# Substitutions in a minibinder against rubrerythrin

The target is rubrerythrin from Frankiaceae.

Target sequence: MDEQDFRAAARDLSRLDHLDVPELEVVYKLERTSGFFYFQLADSLRNEEAAELLRRNGRGEWGHASRMQQALTIKLGCPYEPSADLEGGYPLGPPPPVDAALLAAIARGERAGDADYQRWAGTEPDPNVARLLRINGREDSQHADRVARVSALLDADM

Starting binder sequence: SALELFRKALISLFNFFLSALSDLDDDDDDDDLEDEFLQFVMREMAKAYKEAKKEEDNEEKLILLAFNLYKSLAEKFKEFMKKLEKRRRRRRRR

Predicted structure:
């Protein structure tokens, strides 16, 4: 199981101020991966309310992937269809235990994603592509807030 | 070429709907409806583009194809707006 590919891709993108077509494809793949990860965590929970909040985040990440497909369509000037490799995301290992430390790390990652999206939008000359990036970024912070709600729900179960 | 004009018309339609959606208040509860609509748009654009490539120099067929695409997208957009308004009405009553 090679989580290193996912982490390496995210790290490389975080060093960039601007995304061209190849980088947008990597972001697409990362967003697919994030959705799969949220669904995997949700499936491991017995608390149905917490699981549904994580599934909302998972669906949101696949919505972010759809916006990257939209951005790619605009930049390429023709309809873009992602390959099965991109849609499948990066490999994931077995789900880690869902505890406070994991949820805090996920929330930090989501807020870092917001900052990345806003930075990328700042150098994007196409106003529609820039708007798509900004929406994804703001939604990442909403995802972080929802993860904090999950943490509170799981604490209340104690 | 006629195909190139068709391609530009597709992207113009797509940008039109993106701008129309950007004018709506954005809420996580509405993301699924917007995503459903835009996925429909992307699928229909891809199908139309594949058909257009078969007719690449037939201007009359490409114009008809673009017009039929527009009608389909406009009808789906009306369905989307009805679902969105119904959902927002429920939220206001809460």
């Amino acid at each position: 199981m090679d989580e290193q590919d996912f982490r390496a891709a995210a790290r490389d993108l975080s060093r960039l101020d601007h995304l061209d077509v190849p980088e947008l494809e990597v972001v697409y793949k990362l967003e697919r991966t994030s959705g799969f990860f949220y669904f995997q965590l949700a499936d491991s929970l017995r608390n149905e309310e917490a699981a549904e909040l994580l599934r909302r985040n998972g669906r949101g990440e696949w919505g972010h992937a759809s916006r990257m497909q939209q951005a790619l369509t605009i930049k390429l000037g023709c309809p873009y269809e992602p390959s099965a490799d991109l849609e499948g995301g990066y490999p994931l290992g077995p789900p880690p235990p869902v505890d406070a430390a994991l949820l805090a790390a996920i929330a930090r990652g989501e807020r870092a994603g917001d900052a990345d999206y806003q930075r990328w939008a700042g150098t994007e000359p196409d106003p529609n592509v820039a708007r798509l990036l900004r929406i994804n970024g703001r939604e990442d912070s909403q995802h972080a807030d929802r993860v904090a709600r999950v943490s509170a729900l799981l604490d209340a179960d104690m | 070429s006629a195909l190139e004009l068709f391609r530009k018309a597709l992207i113009s339609l797509f940008n039109f709907f993106l701008s129309a959606l950007s004018d709506l208040d954005d809420d996580d509860d509405d993301d699924d409806l917007e995503d459903e609509f835009l996925q429909f748009v992307m699928r229909e654009m891809a199908k139309a583009y594949k058909e257009a490539k078969k007719e690449e120099d037939n201007e009359e067929k490409l114009i008809l194809l673009a017009f039929n695409l527009y009608k389909s997208l406009a009808e789906k957009f009306k369905e989307f707006m009805k679902k969105l308004e119904k959902r927002r009405r429920r939220r206001r009553r809460r």

Every structure and effect described here comes from computational prediction, with no laboratory measurement behind it.

## Trial 1: F14W, L18Y, Y49L

With F14W, L18Y and Y49L, the design is a far poorer predicted binder than the starting parent. In the parent, Phe14 on binder helix 1 rests against target Gln70, Thr73 and Ile74, with Leu18 grazing the surface nearby. Tyr49 on helix 2 covers target Cys78 and Pro79. The variant has no reliable docked position, so the loss cannot be traced to particular contacts or to one substitution.

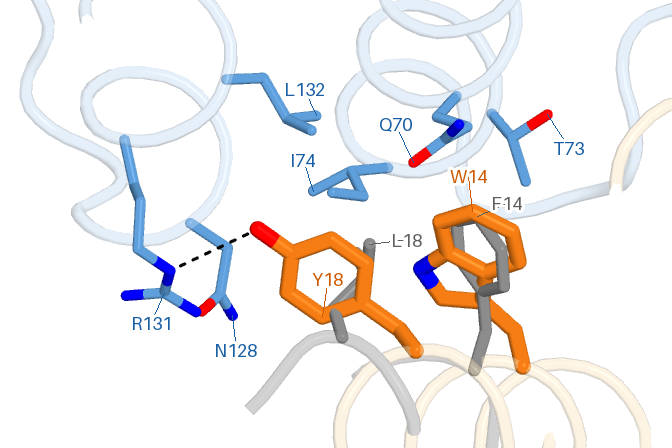
L18Y and F14W near target Gln70, Thr73, Ile74 and Asn128, with old side chains gray, new ones orange and target residues blue. Dashes in these pictures mark polar contacts in a single prediction; the description keeps to bonds found in a majority of the models.

## Trial 2: I11V

I11V is predicted to be deleterious. Ile11 on helix 1 reaches target Thr73 and Gly77, whereas valine, one carbon smaller, keeps only Gly77. The salt bridge from binder Lys50 to target Glu81 also disappears. Isoleucine's extra reach probably helps fill this spot.

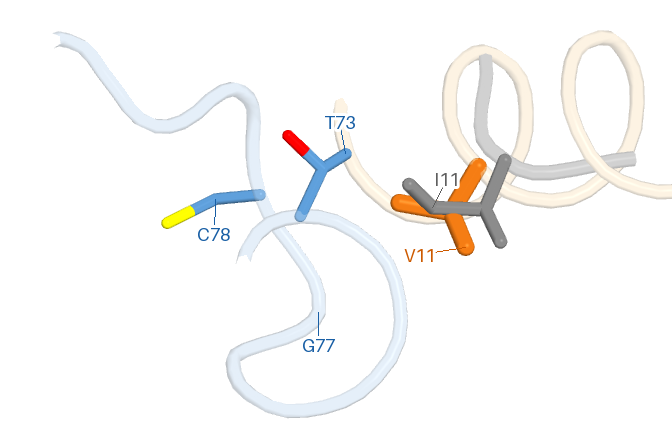
I11V beside target Thr73, Gly77 and Cys78.

## Trial 3: R7A, L10R, M42Q

Combining R7A, L10R and M42Q gives a poorer predicted binder. Ala7 loses arginine's hydrogen bond to the target Gly77 backbone, while Arg10 still touches target Pro79. On helix 2, Gln42 trades methionine's packing against target Gln69 and Gln70 for a hydrogen bond to Thr73 and contact with Pro79. Binder Tyr49 also leaves the target's Cys78–Pro79 loop segment. Lost packing may outweigh the new polar contact, though no substitution is isolated.

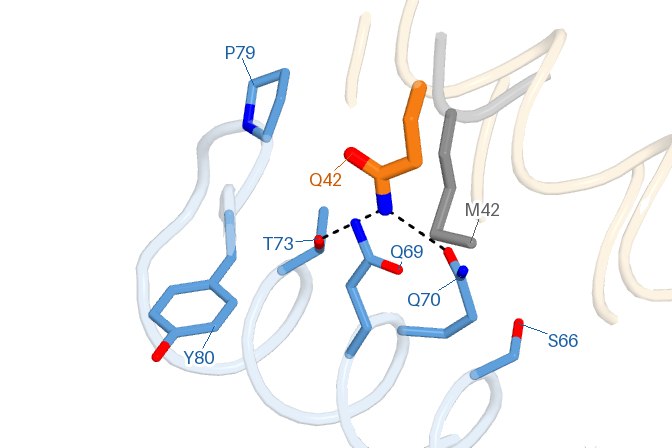
M42Q among target Gln69, Gln70, Thr73 and Pro79.

## Trial 4: F14I, D29E, D35K

The set F14I, D29E and D35K is predicted to be deleterious. Ile14 retains target Gln70 but lacks the ring's contacts with Thr73 and Ile74. In the binder loop, Glu29 only brushes target Arg56, which formed a salt bridge with Asp29. Position 35 on helix 2 makes little contact as either residue. Reduced coverage at 14 and the missing bridge are both plausible causes.

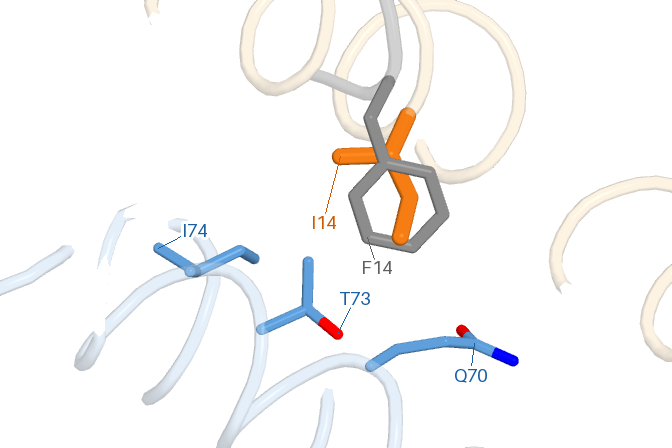
F14I facing target Gln70, Thr73 and Ile74.

## Trial 5: R7K

R7K is predicted to be neutral, and the parent stays. Arg7 on helix 1 donates a hydrogen bond to the target Gly77 backbone and lies against Gly77 and Cys78. Lysine merely skims both, suggesting that this bond contributes little.

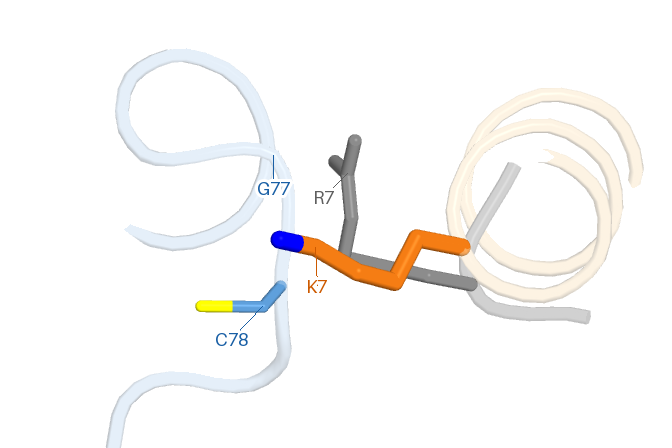
R7K next to target Gly77 and Cys78.

## Trial 6: R7Q

R7Q leaves predicted binding essentially unchanged and is not adopted. Glutamine's amide preserves the hydrogen bond to target Gly77 but gives up arginine's packing. The binder apparently needs no positive charge here.

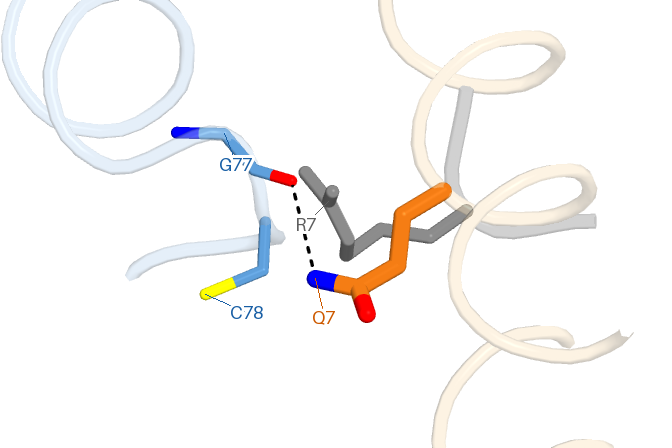
R7Q next to target Gly77 and Cys78.

## Trial 7: M45Y

The M45Y variant is a poorer predicted binder. Met45 on helix 2 sits against target Pro79, and tyrosine keeps that contact while adding Thr73. However, three helix 1 contacts vanish: Arg7 with target Cys78, Leu10 with Pro79, and Asn15's hydrogen bond to Asn128. The rigid ring may shift the neighboring helix away from its partners.

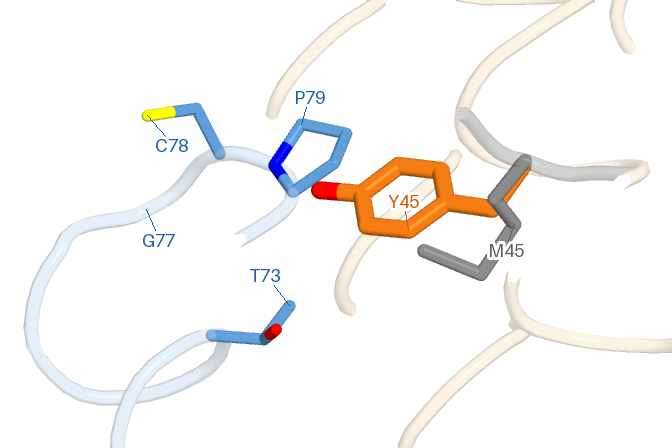
M45Y near target Thr73, Gly77, Cys78 and Pro79.

## Trial 8: S22D, Q39L, M42L

Together, S22D, Q39L and M42L are predicted to be deleterious. Asp22 on helix 1 adds a salt bridge to target Arg131, which serine already touched. Leu39, like glutamine, only grazes target Ser66, and Leu42 keeps methionine's contacts with Gln69 and Gln70. These contacts do not explain the decline.

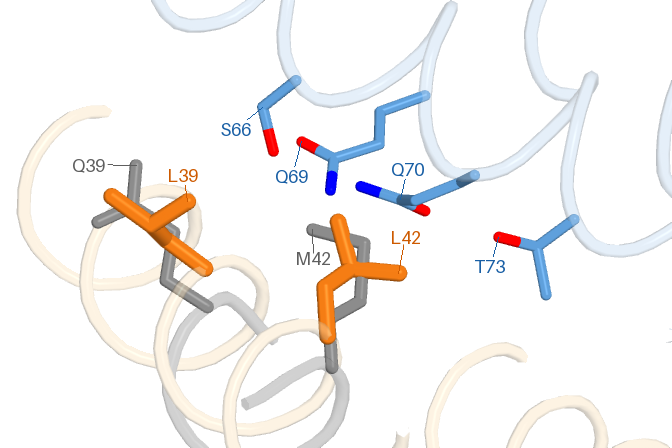
M42L and Q39L along target Ser66, Gln69, Gln70 and Thr73.

## Trial 9: F14I, A46D, Y49F

F14I with A46D and Y49F yields a poorer predicted binder. Ile14 again loses target Thr73 and Ile74, while Phe49 preserves tyrosine's packing on Cys78 and Pro79. Asp46 replaces an alanine on helix 2 that lay close to target Glu81, and binder Lys50 loses its salt bridge to that glutamate. Charge repulsion could contribute, as could the missing ring at 14.

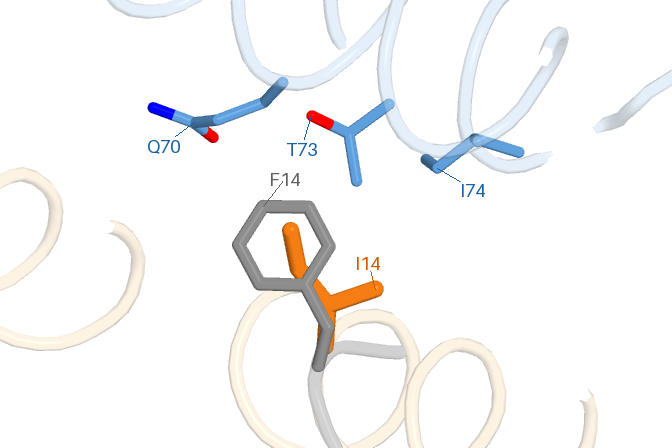
F14I facing target Gln70, Thr73 and Ile74.

## Trial 10: A46V

A46V is predicted to be strongly beneficial, and this variant becomes the parent. Alanine scarcely reaches target Pro79 and Glu81, but valine nestles against Glu81. Elsewhere, binder Leu18 gains packing with target Ile74, Gln39 with Ser66, and Asp31 forms a salt bridge to Arg138. Two added methyl groups probably fill a gap beside the target loop, helping both binder helices settle.

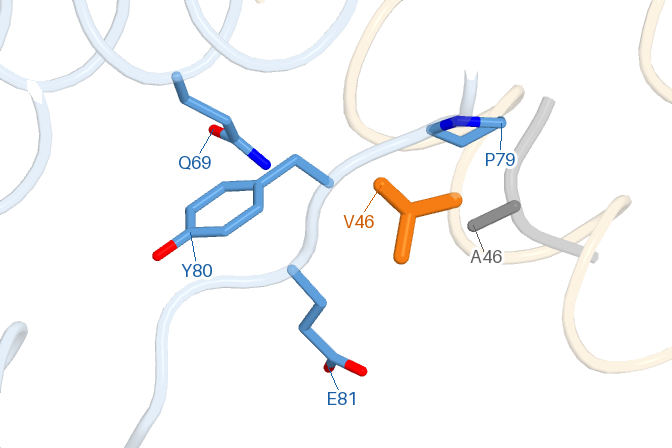
A46V beside target Pro79, Tyr80 and Glu81.

## Trial 11: R7K

On the Val46 parent, R7K is again predicted to be neutral and is not kept. Lysine retains contact with target Cys78 but lacks arginine's hydrogen bond to Gly77, further evidence that the bond is dispensable.

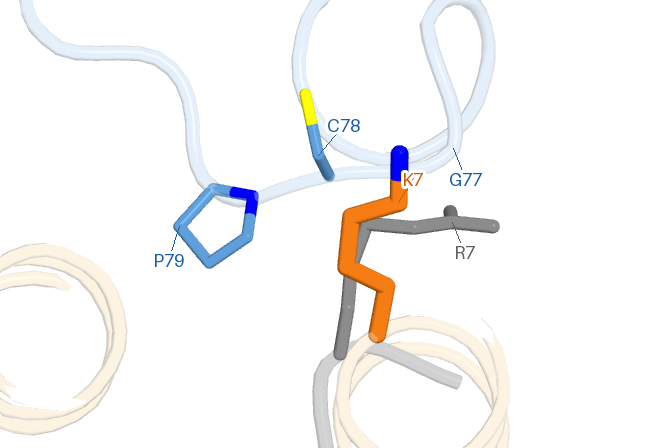
R7K near target Gly77, Cys78 and Pro79.

## Trial 12: N15R

N15R makes neither a better nor a poorer predicted binder, so Asn15 stays on helix 1. Arginine maintains the hydrogen bond to target Asn128 and adds packing with Ile74 and a salt bridge to Asp126. The cost of immobilizing and partly dehydrating a long, charged side chain may cancel those gains.

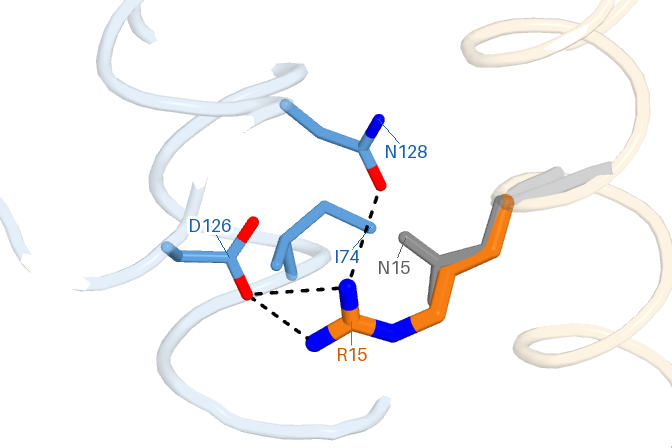
N15R among target Ile74, Asp126 and Asn128.

## Trial 13: L18M, D26E, D31Y

The design carrying L18M, D26E and D31Y is a better predicted binder and becomes the parent. Met18 keeps contact with target Asn128 and exchanges Ile74 for Leu132. In the binder loop, Glu26 gives up aspartate's salt bridge to target Arg131 and finds no lasting partner.

On helix 2, Asp31 paired with target Arg138 but also sat near the like-charged Glu139. Tyr31 removes that repulsion, hydrogen-bonds to Arg138 and lies against Ile135. Better coverage of the nonpolar Leu132 and Ile135 may explain the gain, but the three substitutions share the credit.

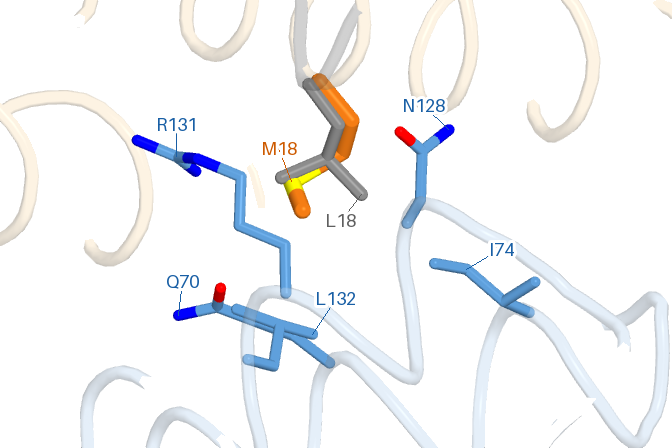
L18M near target Ile74, Asn128, Arg131 and Leu132.

## Trial 14: V46H

V46H is predicted to be neutral, and valine remains. Histidine extends the packing from target Glu81 to Pro79 and Tyr80 and hydrogen-bonds to the Tyr80 backbone. Meanwhile, binder Gln39, Met42 and Met45 each lose a contact, possibly offsetting this. Position 46 seems to accept more than one shape larger than alanine.

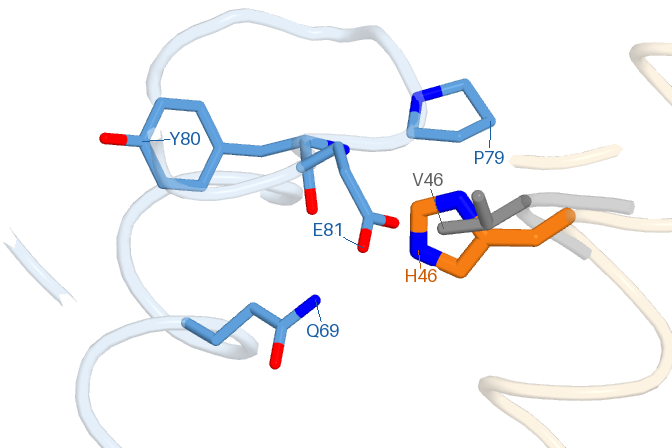
V46H beside target Pro79, Tyr80 and Glu81.

## Trial 15: F14M, D35N, Q39R

F14M, D35N and Q39R are jointly predicted to be strongly deleterious. Met14 keeps target Gln70 and Ile74 and adds Thr73. Asn35 turns a salt bridge with target Arg67 into a hydrogen bond, though it also escapes repulsion from Glu139. Arg39 largely loses glutamine's contact with target Ser66.

Binder Asn15 and Met18 also disengage from target Asn128, and Tyr31 from Ile135. Making the binder less negative near Arg67, or removing the ring at 14, could disturb the fit, but these effects cannot be separated.

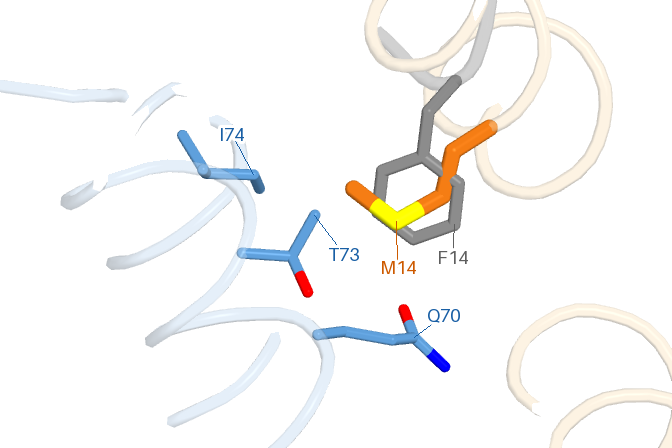
F14M facing target Gln70, Thr73 and Ile74.

## Trial 16: D25Y

D25Y has no clear effect on predicted binding and is set aside. Asp25 in the binder loop forms a salt bridge with target Arg131, which tyrosine hardly touches. Binder Ser22 gains contact with that arginine, and the bridge appears to be expendable.

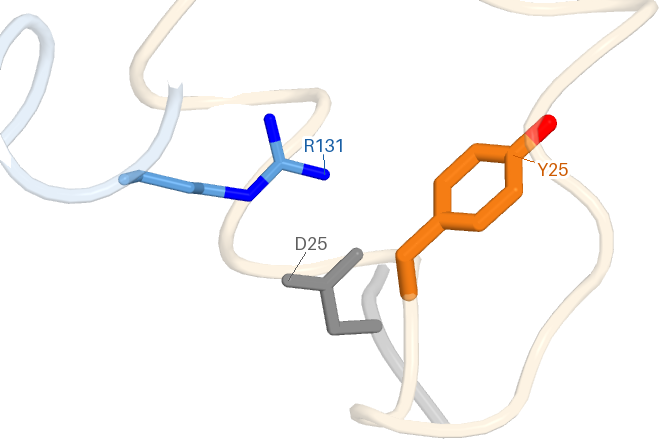
D25Y near target Arg131.

## Trial 17: L38Y

L38Y produces a far poorer predicted binder. Both leucine and tyrosine at this helix 2 position rest on target Gln70, so the ring gains no new partner. Binder Asn15 loses its hydrogen bond to target Asn128, and Gln39 its contact with Ser66. The larger side chain probably does not fit without moving the helices.

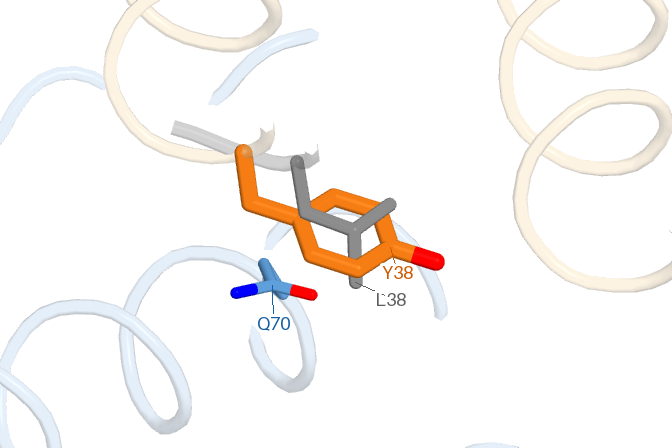
L38Y against target Gln70.

## The final design

The best design is the parent from trial 13, carrying A46V, L18M, D26E and D31Y. It is a far better predicted binder than the starting design, and its interface is modelled with confidence.

Final binder sequence: SALELFRKALISLFNFFMSALSDLDEDDDDYDLEDEFLQFVMREMVKAYKEAKKEEDNEEKLILLAFNLYKSLAEKFKEFMKKLEKRRRRRRRR

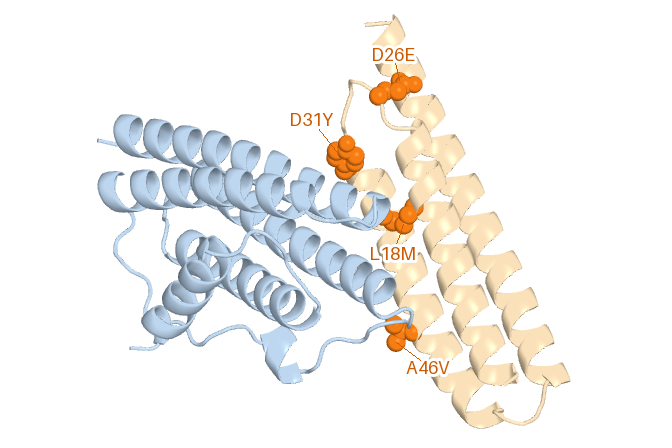
The final complex, with the target pale blue, the binder pale orange and side chains that differ from the start as orange spheres.

## What this target wants from a binder

The predictions favor close, mostly nonpolar packing along the target's Ser66–Ile74 helix and Gly77–Glu81 loop. The clearest gain comes at binder position 46, where valine beside target Glu81 far outperforms alanine and histidine does about as well as valine. Single substitutions also favor isoleucine over valine at 11, and leucine at 38 and methionine at 45 over tyrosine. Phe14 and Met42 against the target helix, and Tyr49 against its loop, look worth retaining: every variant replacing them is a poorer predicted binder, although each carries other changes.

On the target's Asn128–Glu139 helix, the predictions favor Met18 against Leu132 and Tyr31 against Ile135 and Arg138, with the caveat that they arrive together with Glu26. Binder Asp35 and Lys50 supply salt bridges to target Arg67 and Glu81, though neither is tested alone. Positions 7, 15 and 25 tolerate the single substitutions tried.

The predictions argue against tyrosine at 38 or 45, a shorter side chain at 11 and, more tentatively, a negative charge at 46. Extra hydrogen bonds and salt bridges do not reliably improve predicted binding, so each new contact should be weighed against what the rest of the interface loses.